Substitutions in an antibody Fv against a DUF1508 domain-containing protein

The binder covers a mixed surface on its target, a DUF1508 domain-containing protein from Hyphomicrobiales. A helical face carries acidic, basic and aromatic side chains, and beside it a strand and loop offer nonpolar side chains and backbone groups. All structures and binding outcomes described here are computed, not measured.

Target sequence: MVSMIVFKPNPHALRVTPSAKEPGRFDWSIARDGVVVRQSVRSFGSEGASEADGDVAFREITARWQSAR

Starting binder: VH: EVQLVQSGAEVKKPGSSVKVSCKASGYTSTSIRISWVRQAPGQGLEWMGVIIPSSGETNYAQKFQGRVTITADESTSTAYMELSSLRSEDTAVYYCARREGLTNNALAYWGQGTLVTVSS VL: NFMLTQPHSVSESPGKTVTISCTRSSGDITIYYVQWYQQRPGSAPTTVIYEYDKRPSGVPDRFSGSIDSSSNSASLTISGLKTEDEADYYCQSVEGFFGPIVFGGGTKLTVL

Co-folded model of the target and the binder:
Amino acid sequence: MVSMIVFKPNPHALRVTPSAKEPGRFDWSIARDGVVVRQSVRSFGSEGASEADGDVAFREITARWQSAR
Amino acid sequence: EVQLVQSGAEVKKPGSSVKVSCKASGYTSTSIRISWVRQAPGQGLEWMGVIIPSSGETNYAQKFQGRVTITADESTSTAYMELSSLRSEDTAVYYCARREGLTNNALAYWGQGTLVTVSS
Amino acid sequence: NFMLTQPHSVSESPGKTVTISCTRSSGDITIYYVQWYQQRPGSAPTTVIYEYDKRPSGVPDRFSGSIDSSSNSASLTISGLKTEDEADYYCQSVEGFFGPIVFGGGTKLTVL
Repeated sequence: MVSMIVFKPNPHALRVTPSAKEPGRFDWSIARDGVVVRQSVRSFGSEGASEADGDVAFREITARWQSAR
Repeated sequence: EVQLVQSGAEVKKPGSSVKVSCKASGYTSTSIRISWVRQAPGQGLEWMGVIIPSSGETNYAQKFQGRVTITADESTSTAYMELSSLRSEDTAVYYCARREGLTNNALAYWGQGTLVTVSS
Repeated sequence: NFMLTQPHSVSESPGKTVTISCTRSSGDITIYYVQWYQQRPGSAPTTVIYEYDKRPSGVPDRFSGSIDSSSNSASLTISGLKTEDEADYYCQSVEGFFGPIVFGGGTKLTVL
């Protein structure tokens, strides 16, 4: 049997939310098909800073997913 | 119902500046992003930059770096785009637009557009 | 930086199907979402497809989106073409979630 790589769009989504533990700061999470698979380990002073950090993690998790396909 | 209402059309001389406003209503989300997009007559859409109103953090397209300033006043739910050193090729309709939430990059809501005409 | 390339124009008869392509010049199109906007003359753009293939409420199901990873492209397909579909269509993607946002050059759809 010859396996073909079946196209599937990136199932990951980045979300930035206000931190419950540190008011005025922001956390991020990455979901795969709606289930959280990674979260920030620290909070950030702005939504943009949180998003930028999460985007690095998003690229990393997406690259691993791409390699494992 | 989310609405983005922009300031009226402007006629400017080369070398001057323009500041367009964009007032958002019908929402209370702290997660909004406001982008500015322009469209020259008969041309396509061109992204200029984005602001996160709650922090004031911005990101500008390289083409406009140094000439554009995007600001926001969260107390009035209003964002502003200022473009300096205007030239005739800056004649365009300027739109503000925002995405729905934080989980996608679709610009779900658009202002009505503001025509800026740069002529001598 | 990357570009999104669309055909300049497409045309087709009412009732038929058109497909508008959107090819990403660098970076993998499967990583960051692709959106499609419709713009009628004198109006602001409106979203017809987001996150590759999802339709906002009120957009008819004859609008669909797809991706082809081998050509690094996305496509907007409009079946059962109607005269009110005559408009400019733009694809859009990003390099990161905070920007930059990149639009395709736009495609004028004519319904004959």

HC and LC mark the binder's heavy and light chains, each numbered sequentially rather than by an antibody scheme. Every mutant is built on and compared with the parent sequence, the best design so far.

1. Would LC Y33L with LC F97S hurt how this binder sticks to the target? Result: Yes, it's predicted to hurt. In the parent sequence, LC F97 rests against target L14, E51 and F58, while LC Y33 grazes target N10, H12 and A13. The mutant cannot be placed reliably. Serine probably leaves a nonpolar patch uncovered, though either substitution could be responsible.

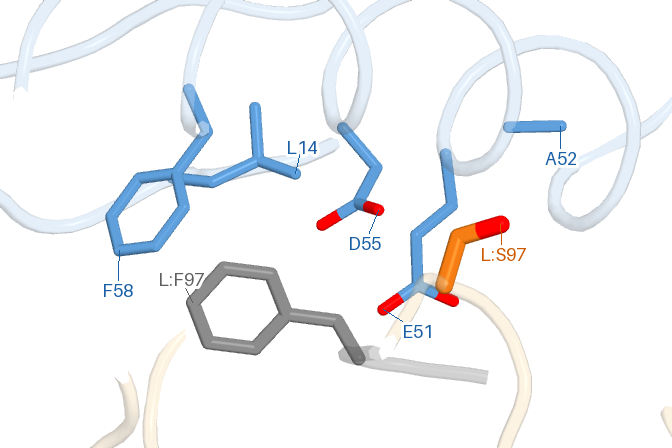
LC F97S, with the old side chain gray, the new one orange, and target L14, E51, D55 and F58 blue. In every panel, a dashed line is a polar contact in that particular model; the text counts only contacts that most of the models share.

2. Do HC I52K and LC F97R cost us anything in binding? Result: Yes, predicted binding drops. HC I52 lies against target E47, and LC F97 again gives up its ring. Positive charges might seem suited to the acidic helix, but no dependable complex emerges, perhaps because arginine poorly matches target L14 and F58.

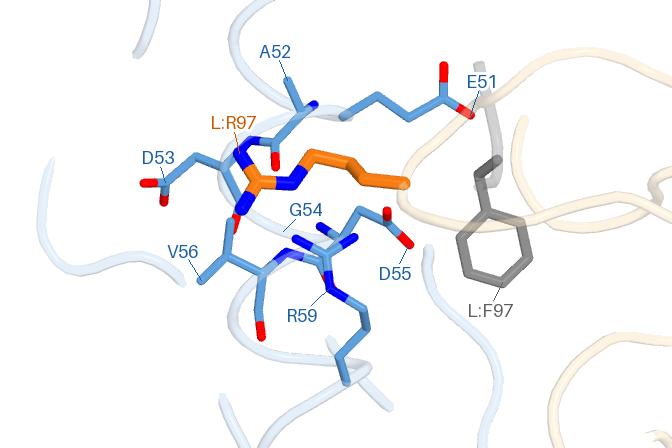
LC F97R laid onto the parent pose, near target E51, D55 and R59.

3. Do HC I32V, HC R99S and LC F98Y reduce how well the binder holds on? Result: Yes, the modelled hold is reduced. HC I32 and LC F98 only brush target E47 and E51, respectively, whereas HC R99 forms a salt bridge with target E51. Losing that charge is a plausible cause, but the mutant's contacts are uncertain.

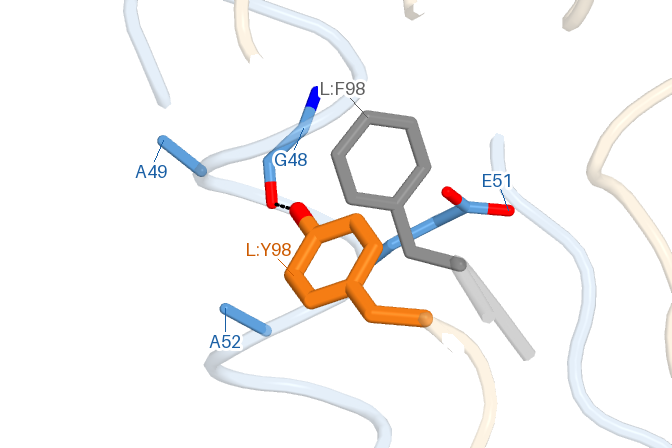
LC F98Y beside target G48, A49, E51 and A52.

4. Would LC I31H with LC Y52L hurt the binder's grip? Result: Yes, it is expected to weaken. LC I31 touches target T62 and Q66 and hydrogen-bonds through its backbone to target N10; LC Y52 leans on target P9. The mutant has no trustworthy placement. A polar histidine, or the loss of a ring against proline, may spoil the fit.

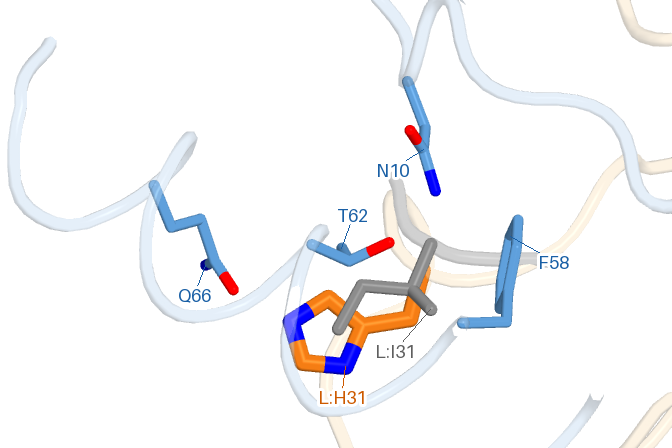
LC I31H laid onto the parent pose, with target N10, F58, T62 and Q66.

5. Suppose HC R99E and LC Y32F were introduced. What would happen to binding? Result: It is predicted to weaken. HC R99E puts a negative charge where arginine pairs with target E51. LC Y32F keeps the ring that meets target F58 but removes the hydroxyl that bonds to target D55. Either could matter, and the new arrangement is unresolved.

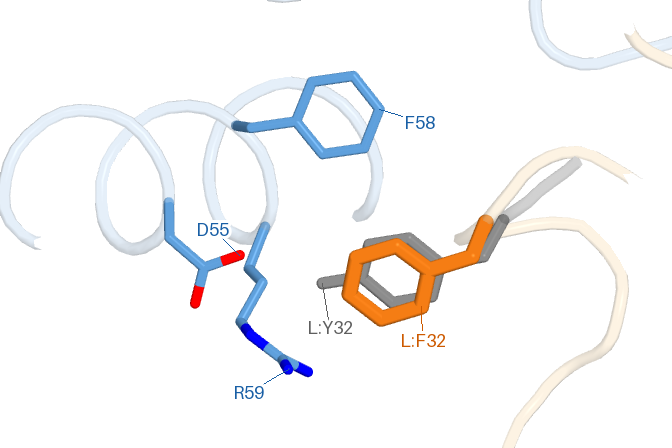
LC Y32F beside target D55, F58 and R59.

6. Would HC T30S with HC L102I hurt how the binder sticks? Result: No, no real effect is predicted. HC S30 turns a glancing contact with target E47 into a hydrogen bond. HC I102 keeps leucine's contact with target V16 and adds target R15 and E51, while HC T103 loses target R15. New contacts need not bring a gain, and the parent sequence stays.

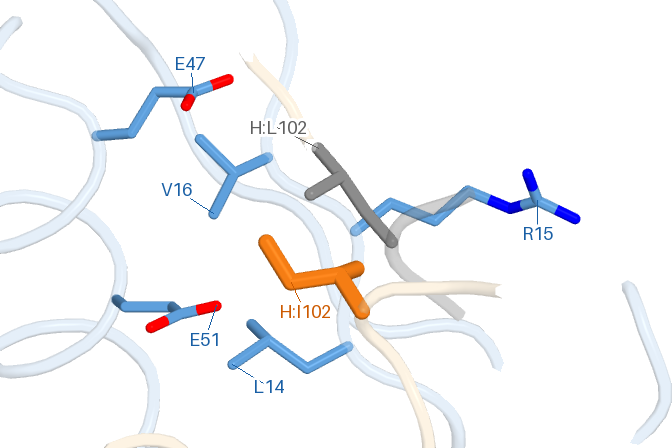
HC L102I among target L14, R15, V16 and E51.

7. Do HC L102I and LC D28S cost us anything in binding? Result: No, predicted binding improves, and this mutant becomes the parent sequence. HC I102 reaches target L14 and E51 as well as V16, and HC T103 shifts from target R15 to F58. LC S28 gives up the hydrogen bond to target Q66, which LC T30 takes over. Since HC L102I brings no gain alongside HC T30S, the benefit may depend on this pairing.

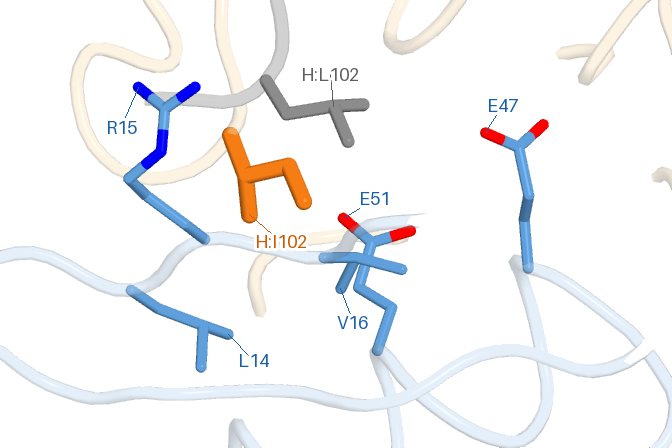
HC L102I with target L14, V16, E47 and E51.

8. Do HC E57T, LC V94I and LC G96S reduce the binder's hold? Result: No, the computed hold is about the same. HC T57 loses glutamate's hydrogen bonds to target S46 and the G48 backbone, suggesting that these are dispensable or offset. LC position 94 still makes no lasting target contact, and LC position 96 still skims target D55. None of the substitutions is kept.

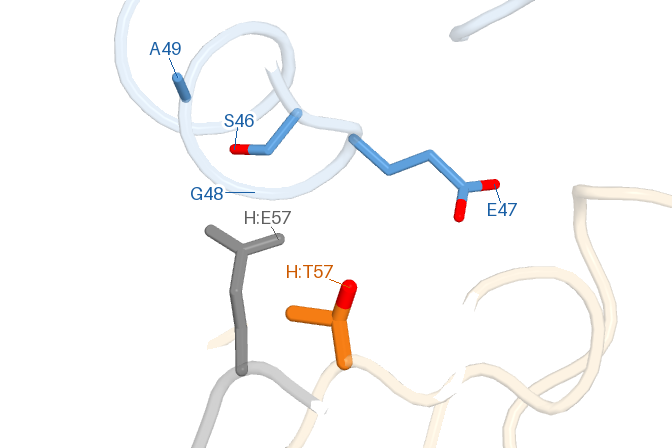
HC E57T beside target S46, E47 and G48.

9. Would LC V94Y with LC G96S hurt the binder's grip? Result: Yes, the predicted grip is far weaker. No reliable complex forms, although LC V94 has no steady target contact to lose. LC G96S is tolerated in mutant 8, so suspicion falls on tyrosine, whose bulk may distort the CDR-L3 loop carrying LC F97.

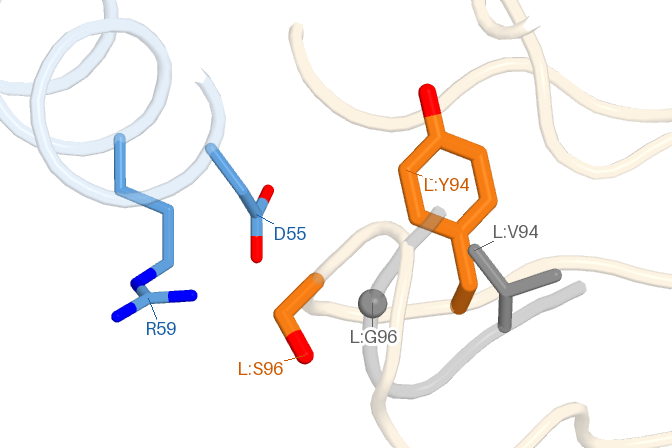
LC G96S and LC V94Y, with target D55 and R59.

10. Suppose HC T103S and LC Y32N were introduced. What would happen to binding? Result: It is expected to weaken greatly. HC T103 contacts target A13 and F58 and bonds to the target L14 backbone. LC Y32 lies across target D55, F58 and R59, hydrogen-bonding to the charged pair. The smaller replacements probably cover less of this surface, though their positions are uncertain.

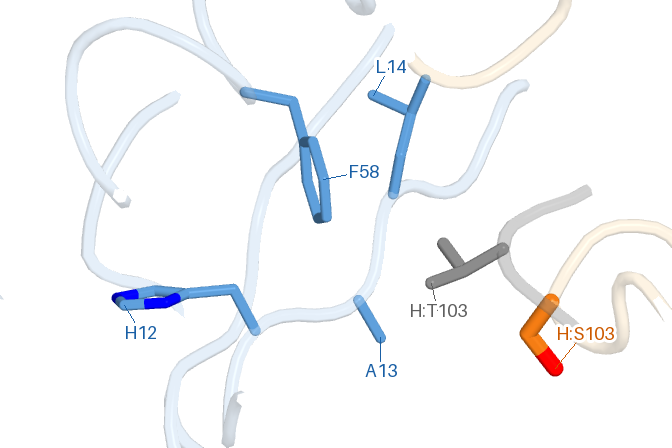
HC T103S laid onto the parent pose, with target A13, L14 and F58.

11. Would HC R99Y with LC Y52S hurt how the binder sticks? Result: Yes, it's predicted to hurt. HC Y99 loses the salt bridge to target E51 and finds no steady partner, while LC S52 still touches target P9. HC I102 also loses target L14, and HC T103 loses target F58, so loosened CDR-H3 packing may contribute.

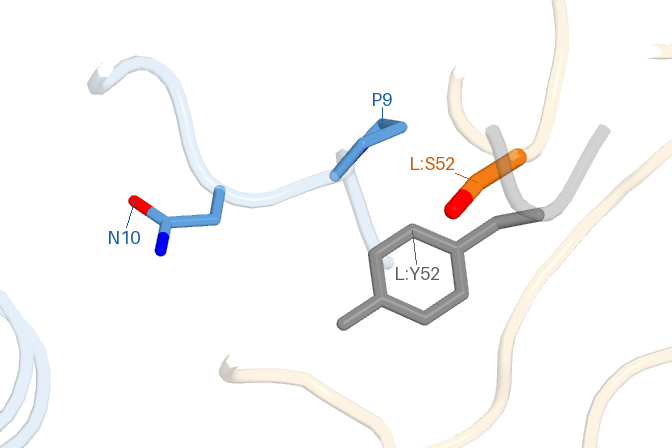
LC Y52S beside target P9 and N10.

12. Do HC T103Y and LC F98N cost us anything in binding? Result: Yes, the computed loss is large. HC T103 sits against target A13, L14 and F58, where tyrosine may be too bulky. LC F98 only grazes target E51 but could support its own loop. With no credible placement, the cause stays open.

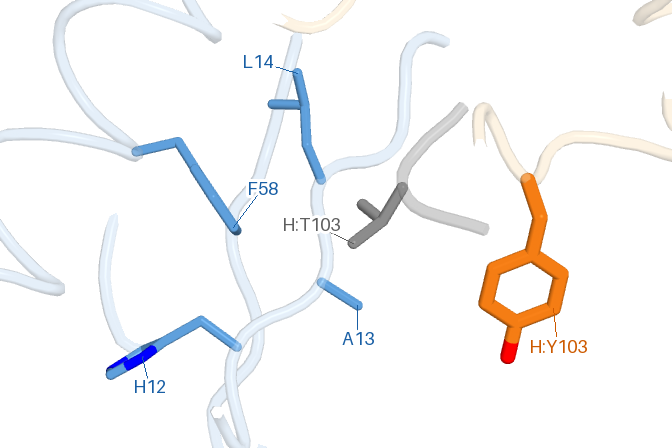
HC T103Y laid onto the parent pose, with target H12, A13, L14 and F58.

13. Do HC I102L and LC I31E reduce the binder's hold? Result: Yes, the modelled hold is sharply reduced. The reversion removes the isoleucine that meets target L14, V16 and E51, and LC I31E puts a charge where the binder meets target F58. The complex is unresolved. Because the starting binder docks with HC L102, glutamate is the likelier culprit.

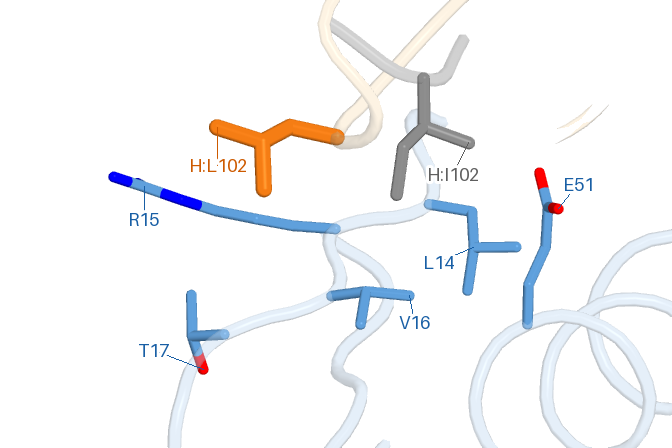
HC I102L among target L14, R15, V16 and E51.

14. Would HC R33L with LC Y33L hurt the binder's grip? Result: Yes, it is predicted to weaken severely. HC R33 forms a salt bridge with target E51, and LC Y33 now bonds to the target N10 backbone. Leucine side chains can do neither, which may explain why the mutant finds no clear position.

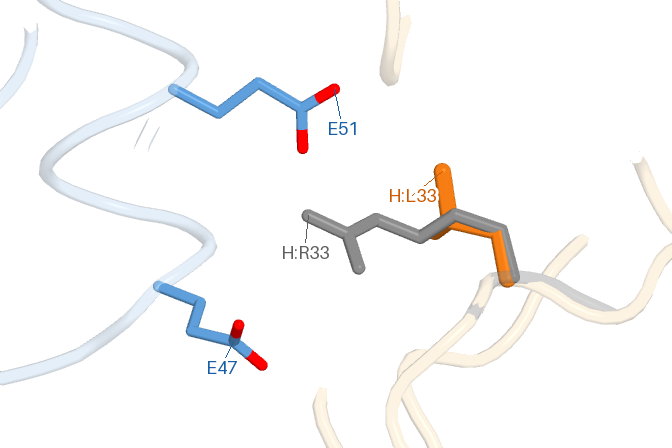
HC R33L laid onto the parent pose, with target E47 and E51.

15. Suppose HC N104A and LC G96K were introduced. What would happen to binding? Result: It is predicted to improve, and both enter the parent sequence. HC position 104 has no steady target contact before or after. LC K96 brushes target D55, as glycine does, and also target R59. The benefit may be indirect: HC R33 adds a salt bridge to target E47, and the LC F98 backbone bonds to target E51.

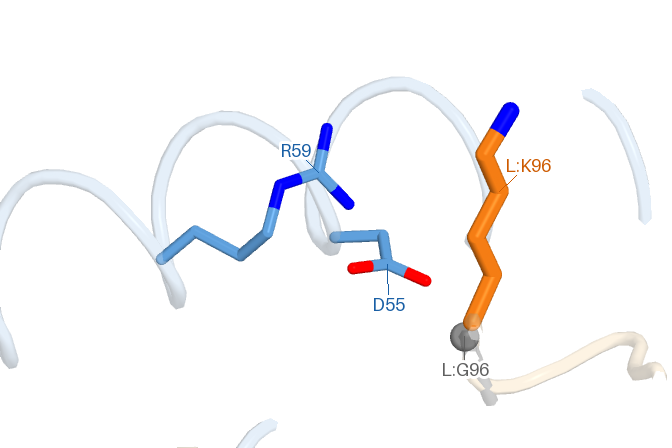
LC G96K beside target D55 and R59.

16. Would HC I102R with LC I31K hurt how the binder sticks? Result: Yes, it's predicted to hurt badly. HC I102 nestles against target L14, V16 and E51, while LC I31 now meets target R59 and T62. The new contacts are unknown, but arginine may be costly to bury, and lysine may repel target R59.

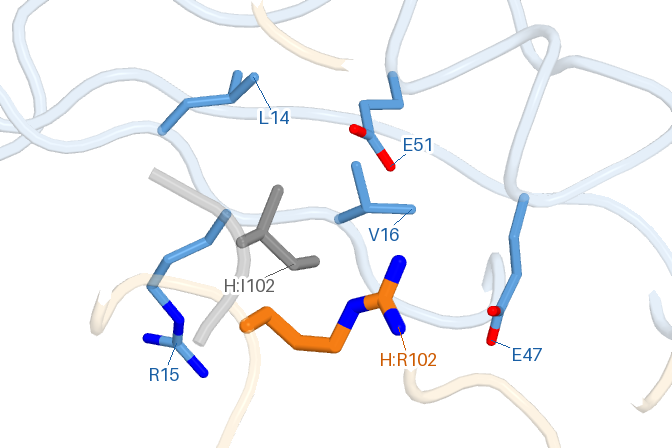
HC I102R laid onto the parent pose, with target L14, R15, V16 and E51.

17. Do HC R33N and LC T30H cost us anything in binding? Result: Yes, predicted binding falls steeply. Asparagine cannot reproduce the salt bridges from HC R33 to target E47 and E51. LC T30 touches target F7 and bonds to target Q66, where histidine may fit poorly. No convincing complex emerges, and neither substitution is tested alone.

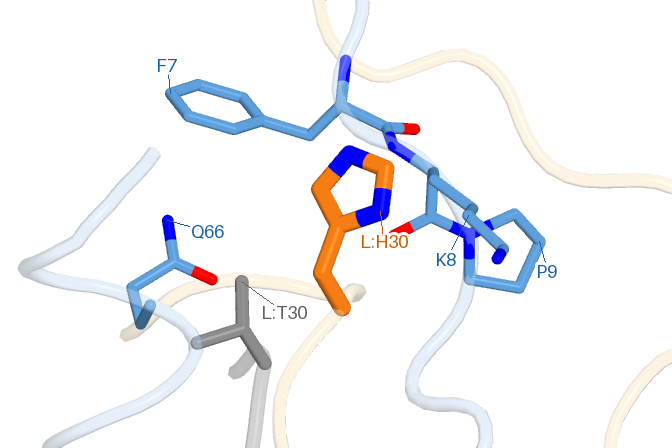
LC T30H near target F7, K8, P9 and Q66.

18. Do HC T103Q, HC N105Q and LC V94L reduce the binder's hold? Result: No, the predicted hold becomes firmer, and all three are kept. HC Q103 retains threonine's contact with target A13 and its bond to the target L14 backbone, but leaves target F58. The other two positions make no steady target contact before or after. Salt bridges from HC R33 to target E47 and HC R99 to target E51 disappear, and LC K96 nears the like-charged target R59, so the contacts do not explain the gain.

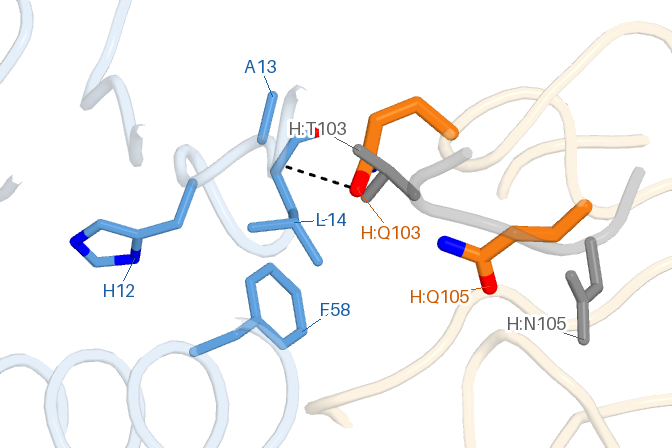
HC T103Q and HC N105Q, with target H12, A13, L14 and F58.

Mutant 18 is the best design overall, with a confidently modelled interface and far better predicted binding than the start. It carries HC L102I, T103Q, N104A and N105Q, and LC D28S, V94L and G96K.

Final binder: VH: EVQLVQSGAEVKKPGSSVKVSCKASGYTSTSIRISWVRQAPGQGLEWMGVIIPSSGETNYAQKFQGRVTITADESTSTAYMELSSLRSEDTAVYYCARREGIQAQALAYWGQGTLVTVSS VL: NFMLTQPHSVSESPGKTVTISCTRSSGSITIYYVQWYQQRPGSAPTTVIYEYDKRPSGVPDRFSGSIDSSSNSASLTISGLKTEDEADYYCQSLEKFFGPIVFGGGTKLTVL

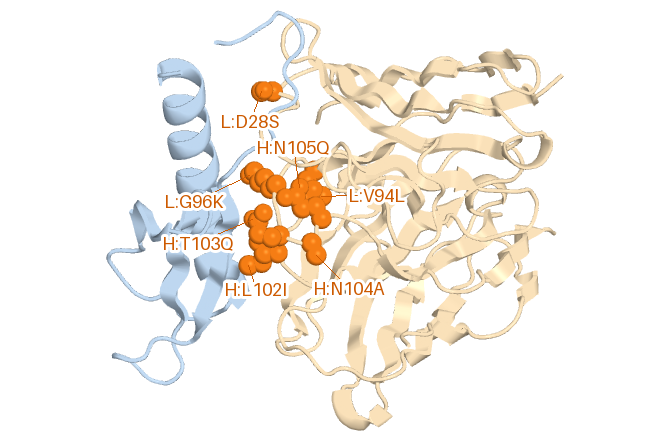
The final complex, with the target pale blue, the binder pale orange, and side chains that differ from the start as orange spheres.

What does this target want from a binder? Substitutions always come in groups here, so preferences at single positions are inferred. On the helix, the predictions favor arginine at HC 33 facing target E51, tyrosine at LC 32 against target D55, F58 and R59, and phenylalanine at LC 97 spanning target F58 and the strand's L14. Along the strand, they favor isoleucine at HC 102 over target L14 and V16, and glutamine or threonine at HC 103 bonding to the target backbone. Near the target loop, they favor keeping LC T30, I31, Y33 and Y52. HC R99 also appears worth keeping: every mutant replacing it fares worse, although its salt bridge is absent from the final design.

The predictions disfavor mutants that put charge at LC 31, LC 97 or HC 102, shrink LC 32 or LC 97, or place tyrosine at HC 103 or LC 94. They leave more freedom at HC 57, HC 104, HC 105, LC 28 and LC 96, and accept valine, isoleucine or leucine at LC 94.